# Editing a minibinder against a bacterial DUF2790 protein

The target is a bacterial DUF2790 domain-containing protein.

Target sequence: MNVSKYLVAFVLLGGASFAQAKVSVEKLNEKYQNESTVTMREYAASTGKPAPLIRDYAYGMKIDVAKLVHTTKDISTCGNFKKIMSYEDSQGTLHSVRYTMQGQCVNQR

Starting binder: DPPFEPRGEPVLWLSPDSSPAARRAIRRFVREFLRRGRVSRRELRRYRRRFRRIARRHGVDRVMFLVPIRAADGEELTAQFAYRAGDEEEQ

Predicted starting complex, target first:
Amino acid sequence: MNVSKYLVAFVLLGGASFAQAKVSVEKLNEKYQNESTVTMREYAASTGKPAPLIRDYAYGMKIDVAKLVHTTKDISTCGNFKKIMSYEDSQGTLHSVRYTMQGQCVNQR
Amino acid sequence: DPPFEPRGEPVLWLSPDSSPAARRAIRRFVREFLRRGRVSRRELRRYRRRFRRIARRHGVDRVMFLVPIRAADGEELTAQFAYRAGDEEEQ
């Protein structure tokens, strides 16, 4: 596995502030985006297709999902976080869209 | 408790092996959700649980439903409803 899980664990003792949690989410957003980019580059190469650029999902955007290829993991947070969904459209073209999800906490009622 | 307002068609994808009954149940859920006016964060959580339960009950392998929403402060977000057989068994 990796030592980075232990680095996250050492933070659990503090009265972690809102600023601390926000920084952790931003790092995970970047990490998962990098993982998505690598995964889709490999997938694109294996299928002989151009690797997709990541585009922000915009209100009203037309999304044609014929095959769901990859999605990034959820981030455990009270605030917002980014997700990337990568897919083939009905013409076989690869796409990656990034969208913002709301985190879930009891106190966000 | 600001309302969210879906615009255009939502993104809905079901694994191709889903049964007609599963497709009907999921589409009914989608219609019911999209007709809903204001939805609290707590209500959204309950809708997500119900979505997963429907998908599981009908043996759906994988399903994804995304809908744009607007938060109380005007921020544009996306509500995601997702289910994947086996993920909950990563246990």
């Amino acid at each position: 596995m990796n030592v980075s899980k232990y680095l996250v664990a050492f933070v659990l003792l503090g009265g972690a502030s809102f600023a601390q949690a926000k920084v952790s989410v931003e790092k995970l957003n970047e990490k998962y985006q990098n993982e998505s980019t690598v995964t889709m580059r490999e997938y694109a190469a294996s299928t002989g297709k151009p690797a997709p650029l990541i585009r922000d999902y915009a209100y009203g955007m037309k999304i044609d999902v014929a095959k769901l290829v990859h999605t990034t993991k959820d981030i455990s947070t009270c605030g917002n976080f980014k997700k990337i969904m990568s897919y083939e459209d009905s013409q076989g073209t690869l796409h990656s869209v990034r969208y913002t999800m709301q985190g879930q906490c009891v106190n966000q009622r | 408790d600001p309302p969210f307002e879906p615009r255009g068609e939502p993104v809905l994808w079901l694994s191709p092996d889903s049964s007609p009954a599963a497709r009907r149940a999921i589409r009914r859920f989608v219609r019911e959700f999209l007709r809903r006016g204001r939805v609290s964060r707590r209500e959204l959580r309950r809708y997500r649980r119900r979505f997963r339960r429907i998908a599981r009950r009908h043996g759906v392998d994988r399903v994804m439903f995304l809908v744009p929403i607007r938060a109380a402060d005007g921020e544009e977000l996306t509500a995601q409803f997702a289910y994947r057989a086996g993920d909950e068994e990563e246990q």

All structures and binding outcomes here were computed, and none was measured in an experiment.

## Trial 1

The first trial changed the binder's valine 11 to arginine and arginine 41 to phenylalanine. Val11, on the first strand, lay against the target's Ile63. Arg41, on the second helix, hydrogen-bonded to the target's Gln102.

The design ranked far lower, and the starting binder remained the incumbent. The model could not place the edited binder reliably. A charge beside a hydrophobic residue or the loss of a hydrogen-bond donor could each be responsible.

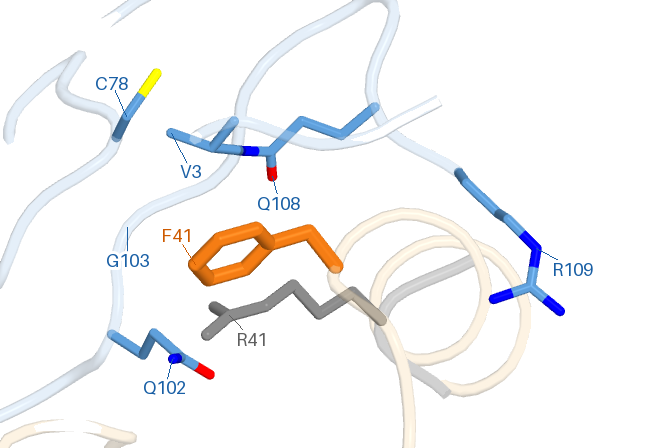
Arginine 41 to phenylalanine near the target's Gln102, Gln108 and Arg109, with the old side chain gray, the new one orange and target residues blue. In every panel, a dashed line is a polar contact in that particular model; the text follows the consensus of the predictions, so the two can differ.

## Trial 2

Tryptophan 13 went to phenylalanine and arginine 62 to histidine. On the first strand, Trp13 touched the target's Val65 and Leu68 and hydrogen-bonded to the backbone of its Ala66. Arg62, on the second strand, also touched Leu68.

Predicted affinity increased, making this the incumbent. Both new rings kept the packing contacts, though phenylalanine could not make the hydrogen bond. The binder's Val11 and Thr78 now reached the target's Tyr57, while its Arg7 left Tyr59. That rearrangement may have helped, but neither edit can be credited alone.

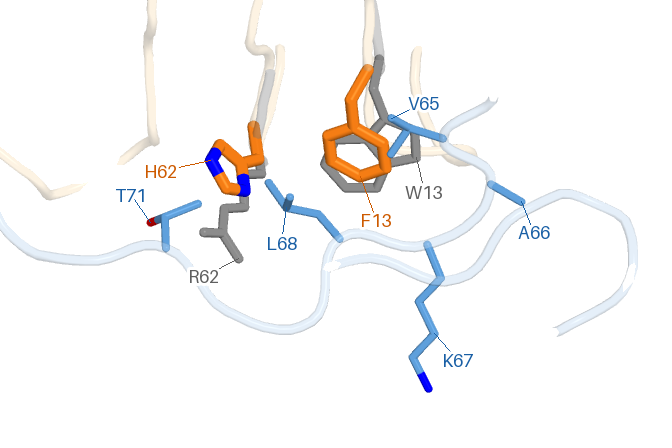
Tryptophan 13 to phenylalanine and arginine 62 to histidine beside the target's Val65, Ala66 and Leu68.

## Trial 3

Next came two loop edits, glycine 8 to valine and glutamine 91 to tyrosine. Gly8 grazed the target's Tyr59, and Gln91 had no lasting contact.

The calculation disfavored the pair, and both were dropped. Val8 settled against Tyr59 and Tyr91 stayed free, but the binder's Val11 and Thr78 lost the target's Tyr57. The loop may need glycine's flexibility more than an added contact.

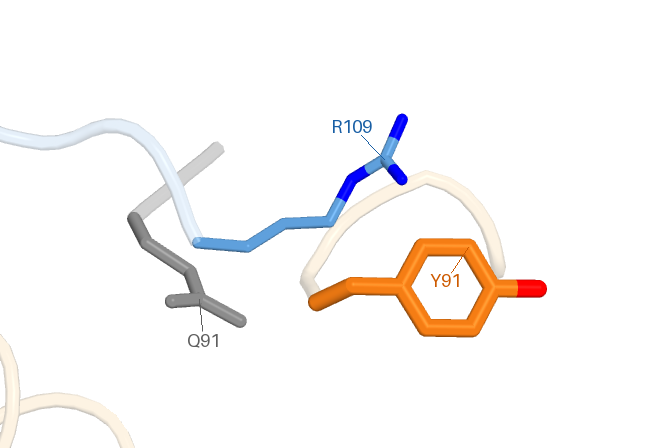
Glutamine 91 to tyrosine with the target's Arg109, the old binder overlaid on the new pose.

## Trial 4

Histidine 62, touching the target's Leu68, returned to arginine, and threonine 78 changed to valine. Thr78, on the third strand, lay against the target's Tyr57 and Tyr99 and made a backbone hydrogen bond with its Thr100.

This design ranked higher and became the incumbent. Arg62 kept Leu68, and Val78 kept Tyr99 and the backbone bond. The binder's Phe13 gained the target's Ala66 and Lys67, while its Glu9, Val11 and Val78 lost contact with Tyr57. Valine replaces threonine's hydroxyl with a methyl, which plausibly suits a strand beside an aromatic ring, though its share of the gain is unknown.

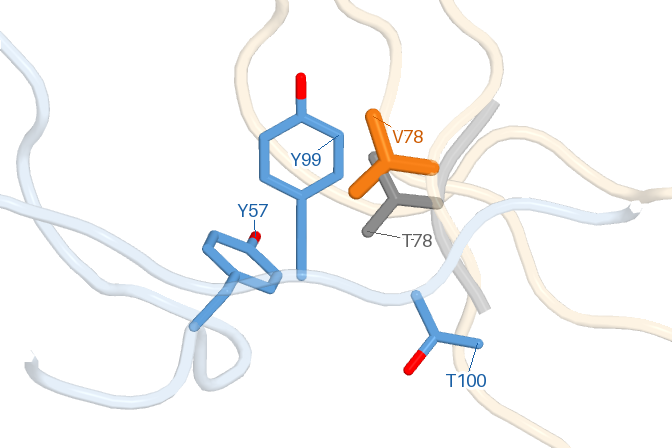
Threonine 78 to valine beside the target's Tyr57, Tyr99 and Thr100.

## Trial 5

Phenylalanine 13 returned to tryptophan, and glutamine 80 changed to glutamate. Phe13 rested along the target's Val65 through Leu68. Gln80, on the third strand, hydrogen-bonded to the target's Tyr99 and touched its Met101.

The modelled interaction got stronger, so both edits were carried forward. Trp13 recovered the bond to Ala66 and still touched Val65 and Leu68. Glu80 kept glutamine's contacts and added a salt bridge to the target's Lys83. It also sat near the target's negative Asp74, but the binder's Arg48 now paired with that residue, perhaps easing the repulsion. Either edit could have contributed.

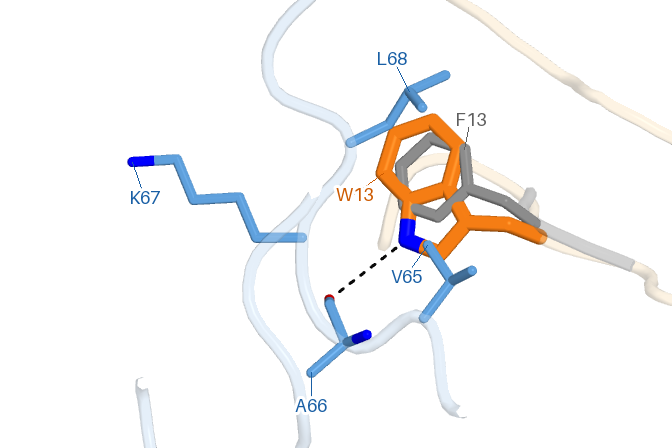
Phenylalanine 13 to tryptophan beside the target's Val65, Ala66, Lys67 and Leu68.

## Trial 6

The edits were arginine 62 to isoleucine and glutamate 80 to aspartate. In the incumbent, Arg62 touched the target's Leu68 and hydrogen-bonded to its Thr71, while Glu80 engaged its Lys83, Tyr99 and Met101.

Predicted affinity decreased, and the incumbent stayed. Asp80 kept all those partners, but Ile62 lost the hydrogen bond and only brushed Leu68. The binder's Met64 shifted from the target's Thr71 toward Val65 and Met85. The contacts point toward position 62, although aspartate's shorter reach may also have mattered.

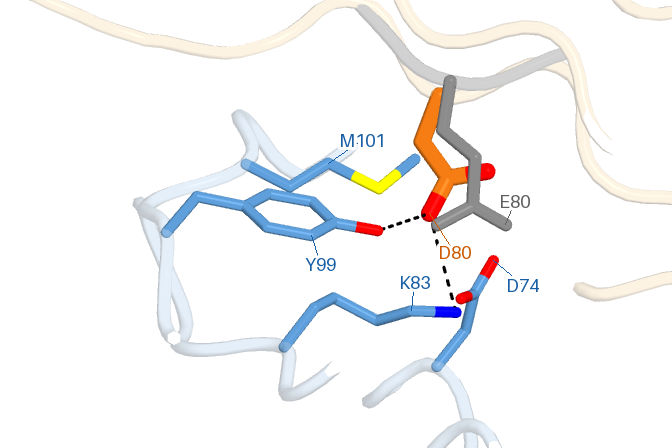
Glutamate 80 to aspartate among the target's Asp74, Lys83, Tyr99 and Met101.

## Trial 7

Proline 6 became arginine, and tryptophan 13 became proline. Pro6 was a loop residue without a regular partner, whereas Trp13 contacted the target's Val65, Ala66 and Leu68.

The calculation strongly disfavored the result, which was discarded. Arg6 found no partner, Pro13 kept only Val65, and the binder's Arg62 lost its bond to the target's Thr71. Proline probably did the damage, since it removes the large ring and fits poorly within a strand.

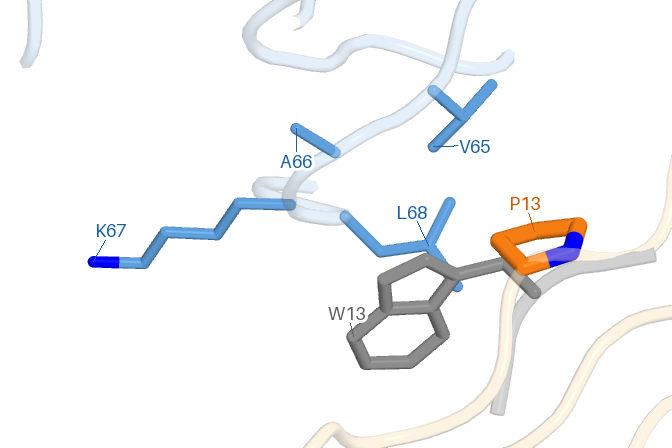
Tryptophan 13 to proline beside the target's Val65, Ala66, Lys67 and Leu68.

## Trial 8

This trial took valine 11 to alanine and arginine 42 to methionine. Val11 touched the target's Ile63, and Arg42, on the second helix, had no persistent contact.

The pair is expected to reduce affinity and was not kept. Ala11 still met Ile63, Met42 stayed free, and the binder's Arg41 gained the target's Gln108. Alanine may cover Ile63 less fully than valine, though an indirect effect at position 42 is possible.

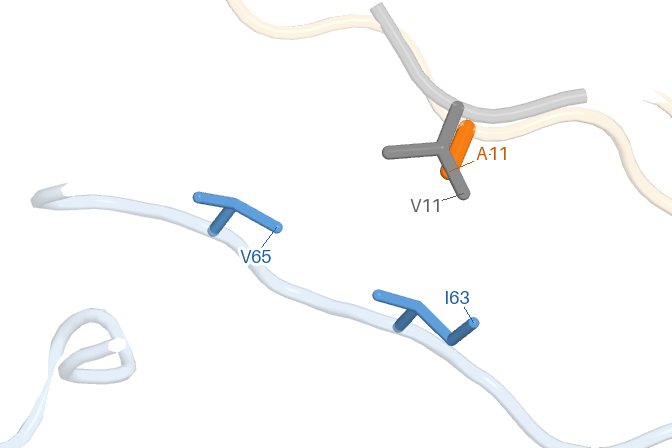
Valine 11 to alanine near the target's Ile63 and Val65.

## Trial 9

Alanine 72 changed to proline and glutamate 90 to aspartate. Both sat in loops with no consistent hold on the target.

The ranking was essentially unchanged, and the incumbent stood. Neither new residue found a partner, which fits the neutral result. A hydrogen bond from the binder's Arg45 to the backbone of the target's Gln108 appeared without evident benefit.

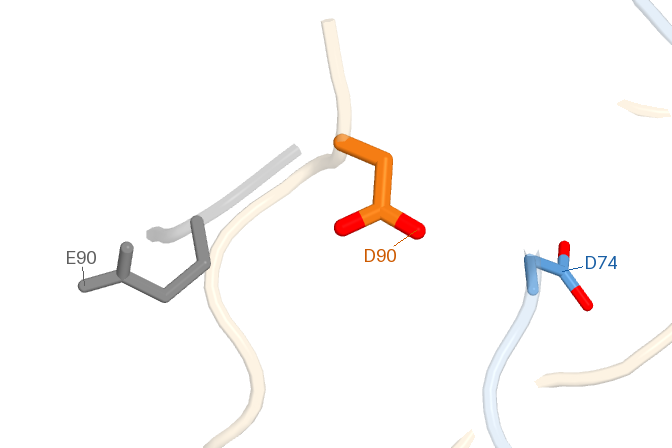
Glutamate 90 to aspartate with the target's Asp74, the old binder overlaid on the new pose.

## Trial 10

Aspartate 1 went to serine and glutamate 75 to leucine. Asp1 had no stable contact, while Glu75, on the third strand, hydrogen-bonded to the target's Asn80.

Predicted affinity held about level, so the edits were not adopted. Ser1 bonded to the backbone of the target's Arg109, Leu75 only skimmed Asn80, and the binder's Arg48 lost its salt bridge to the target's Asp74. Either these polar contacts mattered little or the gain offset the losses.

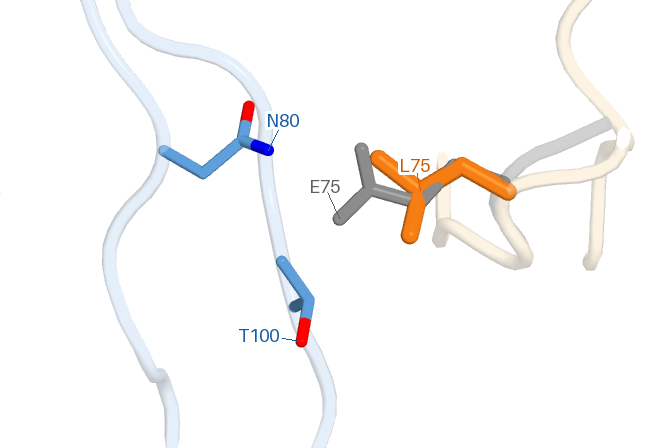
Glutamate 75 to leucine near the target's Asn80 and Thr100.

## Trial 11

Aspartate 1 changed to glutamate and arginine 62 to lysine. Asp1 was free of the target, and Arg62 contacted the target's Leu68 and Thr71.

The modelled interaction got weaker, leaving the incumbent in place. Glu1 stayed free, and Lys62 kept Leu68 but lost the bond to Thr71. Positive charge alone seems insufficient here. Arginine and histidine, both seen in improved designs, have flat polar groups that lysine and isoleucine lack.

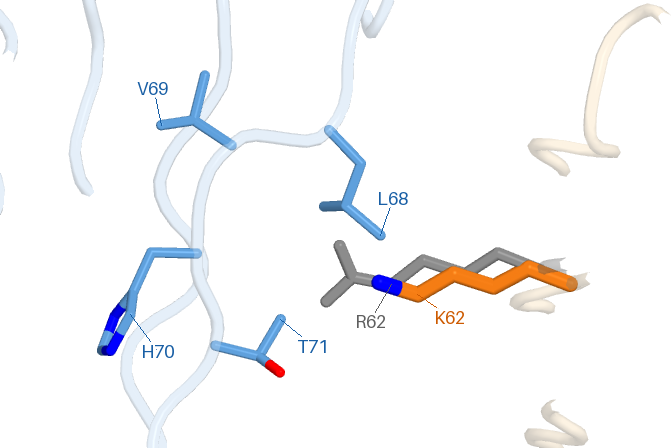
Arginine 62 to lysine beside the target's Leu68, Val69, His70 and Thr71.

## Trial 12

Valine 11 became tryptophan, and arginine 48 became methionine. Val11 touched the target's Ile63, and Arg48, on the second helix, formed a salt bridge with its Asp74.

The design ranked lower and was set aside. Trp11 spread across the target's Tyr57, Ile63 and Met85, and the binder's Arg41 reached Gln108, but Met48 had no partner. The large ring may have crowded the site. Alternatively, removing Arg48's charge may have left the binder's Glu80 more exposed to repulsion from Asp74.

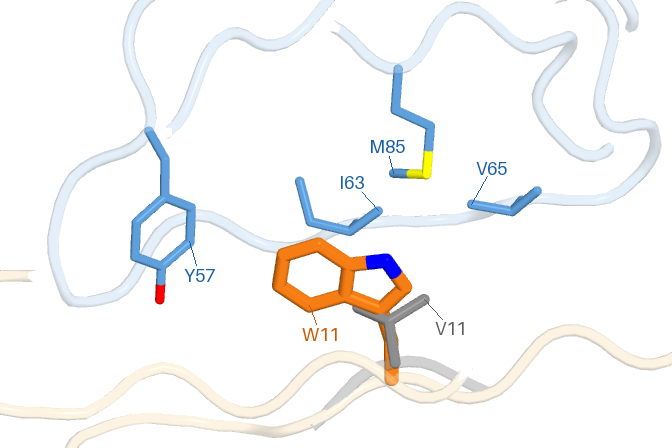
Valine 11 to tryptophan among the target's Tyr57, Ile63, Val65 and Met85.

## Trial 13

Both edits fell on the third strand: leucine 77 to phenylalanine and glutamate 80 to alanine. Leu77 lay against the target's Thr100, and Glu80 engaged its Lys83, Tyr99 and Met101.

The ranking fell sharply, and neither edit was kept. No dependable pose emerged. Alanine can make neither the salt bridge nor the hydrogen bond, and phenylalanine may be too bulky at 77, so either could have unseated the strand.

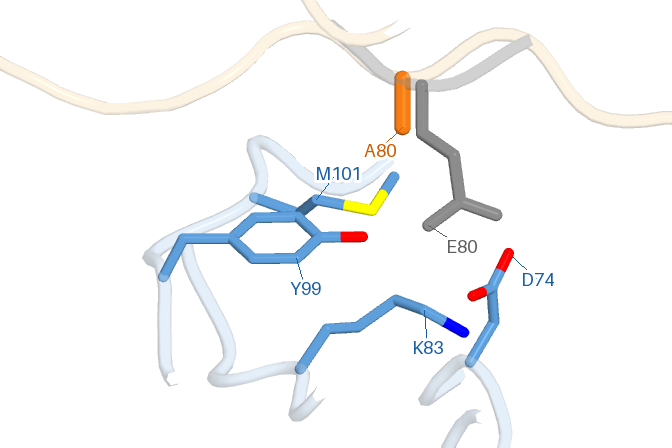
Glutamate 80 to alanine near the target's Asp74, Lys83, Tyr99 and Met101.

## Trial 14

Arginine 42 went to glutamine and leucine 77 to isoleucine. Arg42 had no regular partner, and Leu77 touched the target's Thr100.

Predicted affinity decreased, and the incumbent remained. Gln42 stayed free, Ile77 touched the target's Thr100 and Gln102, and the salt bridge from the binder's Arg48 to the target's Asp74 disappeared. Leucine's shape may fit best, but the contacts do not settle the cause.

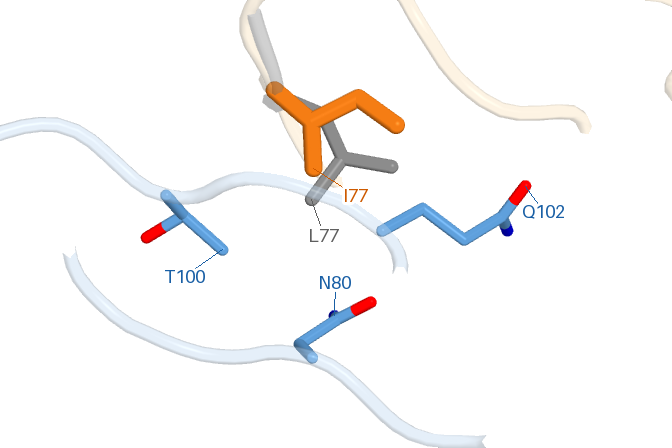
Leucine 77 to isoleucine beside the target's Asn80, Thr100 and Gln102.

## Trial 15

Phenylalanine 4 changed to tyrosine and arginine 45 to asparagine. Phe4, in a loop, rested on the target's Gln102, and Arg45, on the second helix, on its Gln104.

The calculation showed no real preference, and the incumbent was retained. Both contacts survived, Tyr4 added a hydrogen bond to Gln102, and the binder's Arg48 reached Gln104. This polar patch appears to accept varied partners.

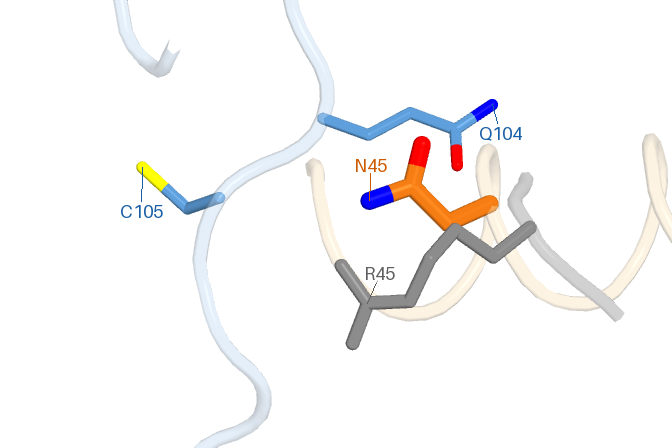
Arginine 45 to asparagine near the target's Gln104 and Cys105.

## Trial 16

Arginine 41 became lysine, and proline 68 became methionine. Arg41 hydrogen-bonded to the target's Gln102, and Pro68, on the second strand, touched its Tyr57.

The modelled interaction stayed about as strong, so nothing was carried forward. Lys41 touched Gln102 without the bond, Met68 extended along the target's Tyr57, Ala58 and Tyr59, and the binder's Val78 regained Tyr57. The extra packing may have balanced the lost bond, or neither mattered much.

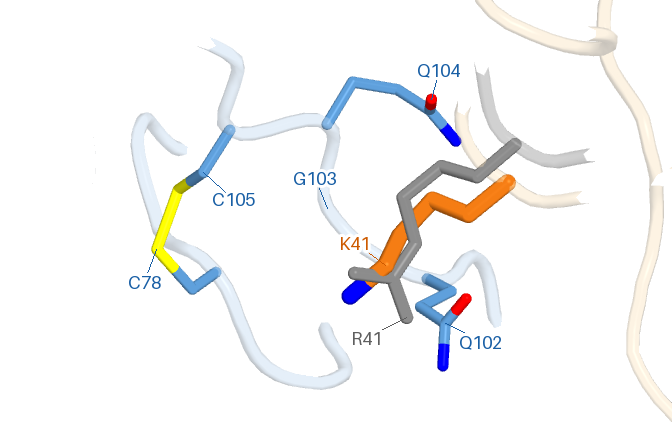
Arginine 41 to lysine near the target's Gln102, Gly103 and Gln104.

## Trial 17

Glycine 8 changed to glutamate and glutamate 76 to glutamine. Gly8 brushed the target's Tyr59, and Glu76, on the third strand, brushed its Thr100.

The pair was disfavored by the calculation and left out. Glu8 only grazed the target's Tyr59 and Gly60, while Gln76 lay along its Tyr57, Ala58 and Tyr59. These contacts do not explain the decline, but the earlier loss with valine also hints that position 8 prefers glycine.

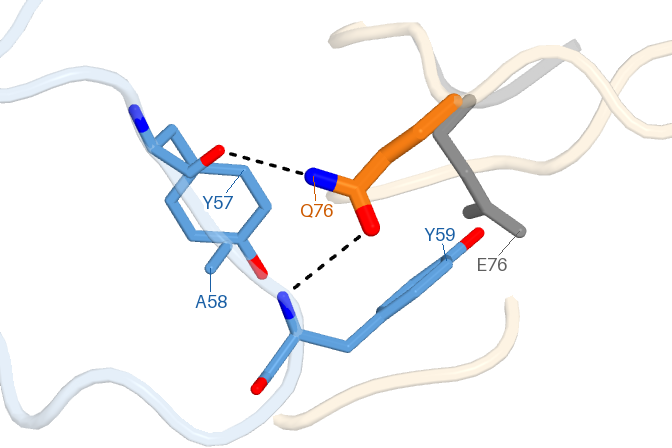
Glutamate 76 to glutamine beside the target's Tyr57, Ala58 and Tyr59.

## The best design

The design from trial 5 was the best overall, ranking far higher than the start with a confidently predicted interface. Because positions 13 and 62 reverted, its only net edits were threonine 78 to valine and glutamine 80 to glutamate.

Final binder: DPPFEPRGEPVLWLSPDSSPAARRAIRRFVREFLRRGRVSRRELRRYRRRFRRIARRHGVDRVMFLVPIRAADGEELVAEFAYRAGDEEEQ

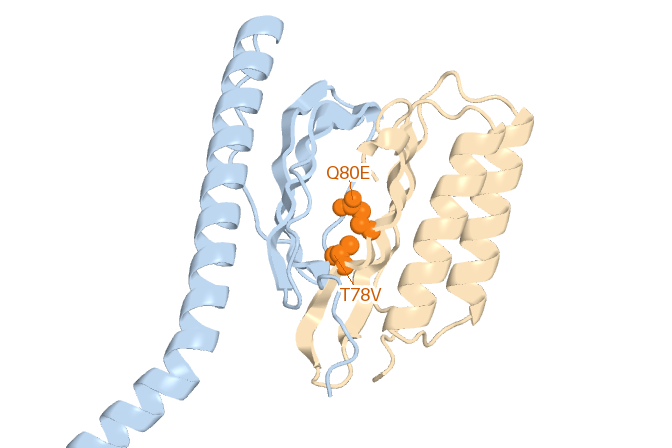
The final complex, with the target pale blue, the binder pale orange and side chains that differ from the start as orange spheres.

## What this target wants

Every trial paired two edits, so preferences at single positions are inferences. The predictions favor a binder strand that pairs with the backbone of the target's Thr100, with leucine at 77 and valine at 78 against the target's Thr100 and Tyr99. At 80 they favor glutamate, which reaches the target's Lys83, Tyr99 and Met101, with the binder's Arg48 facing the nearby Asp74.

On the target's hydrophobic patch, they favor valine at 11 against Ile63, an aromatic ring at 13 against Val65 and Leu68, and a flat polar group such as arginine's at 62 near Leu68 and Thr71. The binder's Met64 and Leu66, never edited, extended this packing to the target's Met85 and Tyr99.

The predictions argue against proline at 13, alanine at 80, and a charged, smaller or much larger residue at 11. More tentatively, they favor keeping the binder's Gly8 and Arg42. Extra contacts around the target's Tyr59 and Gln102 brought no reliable predicted gain.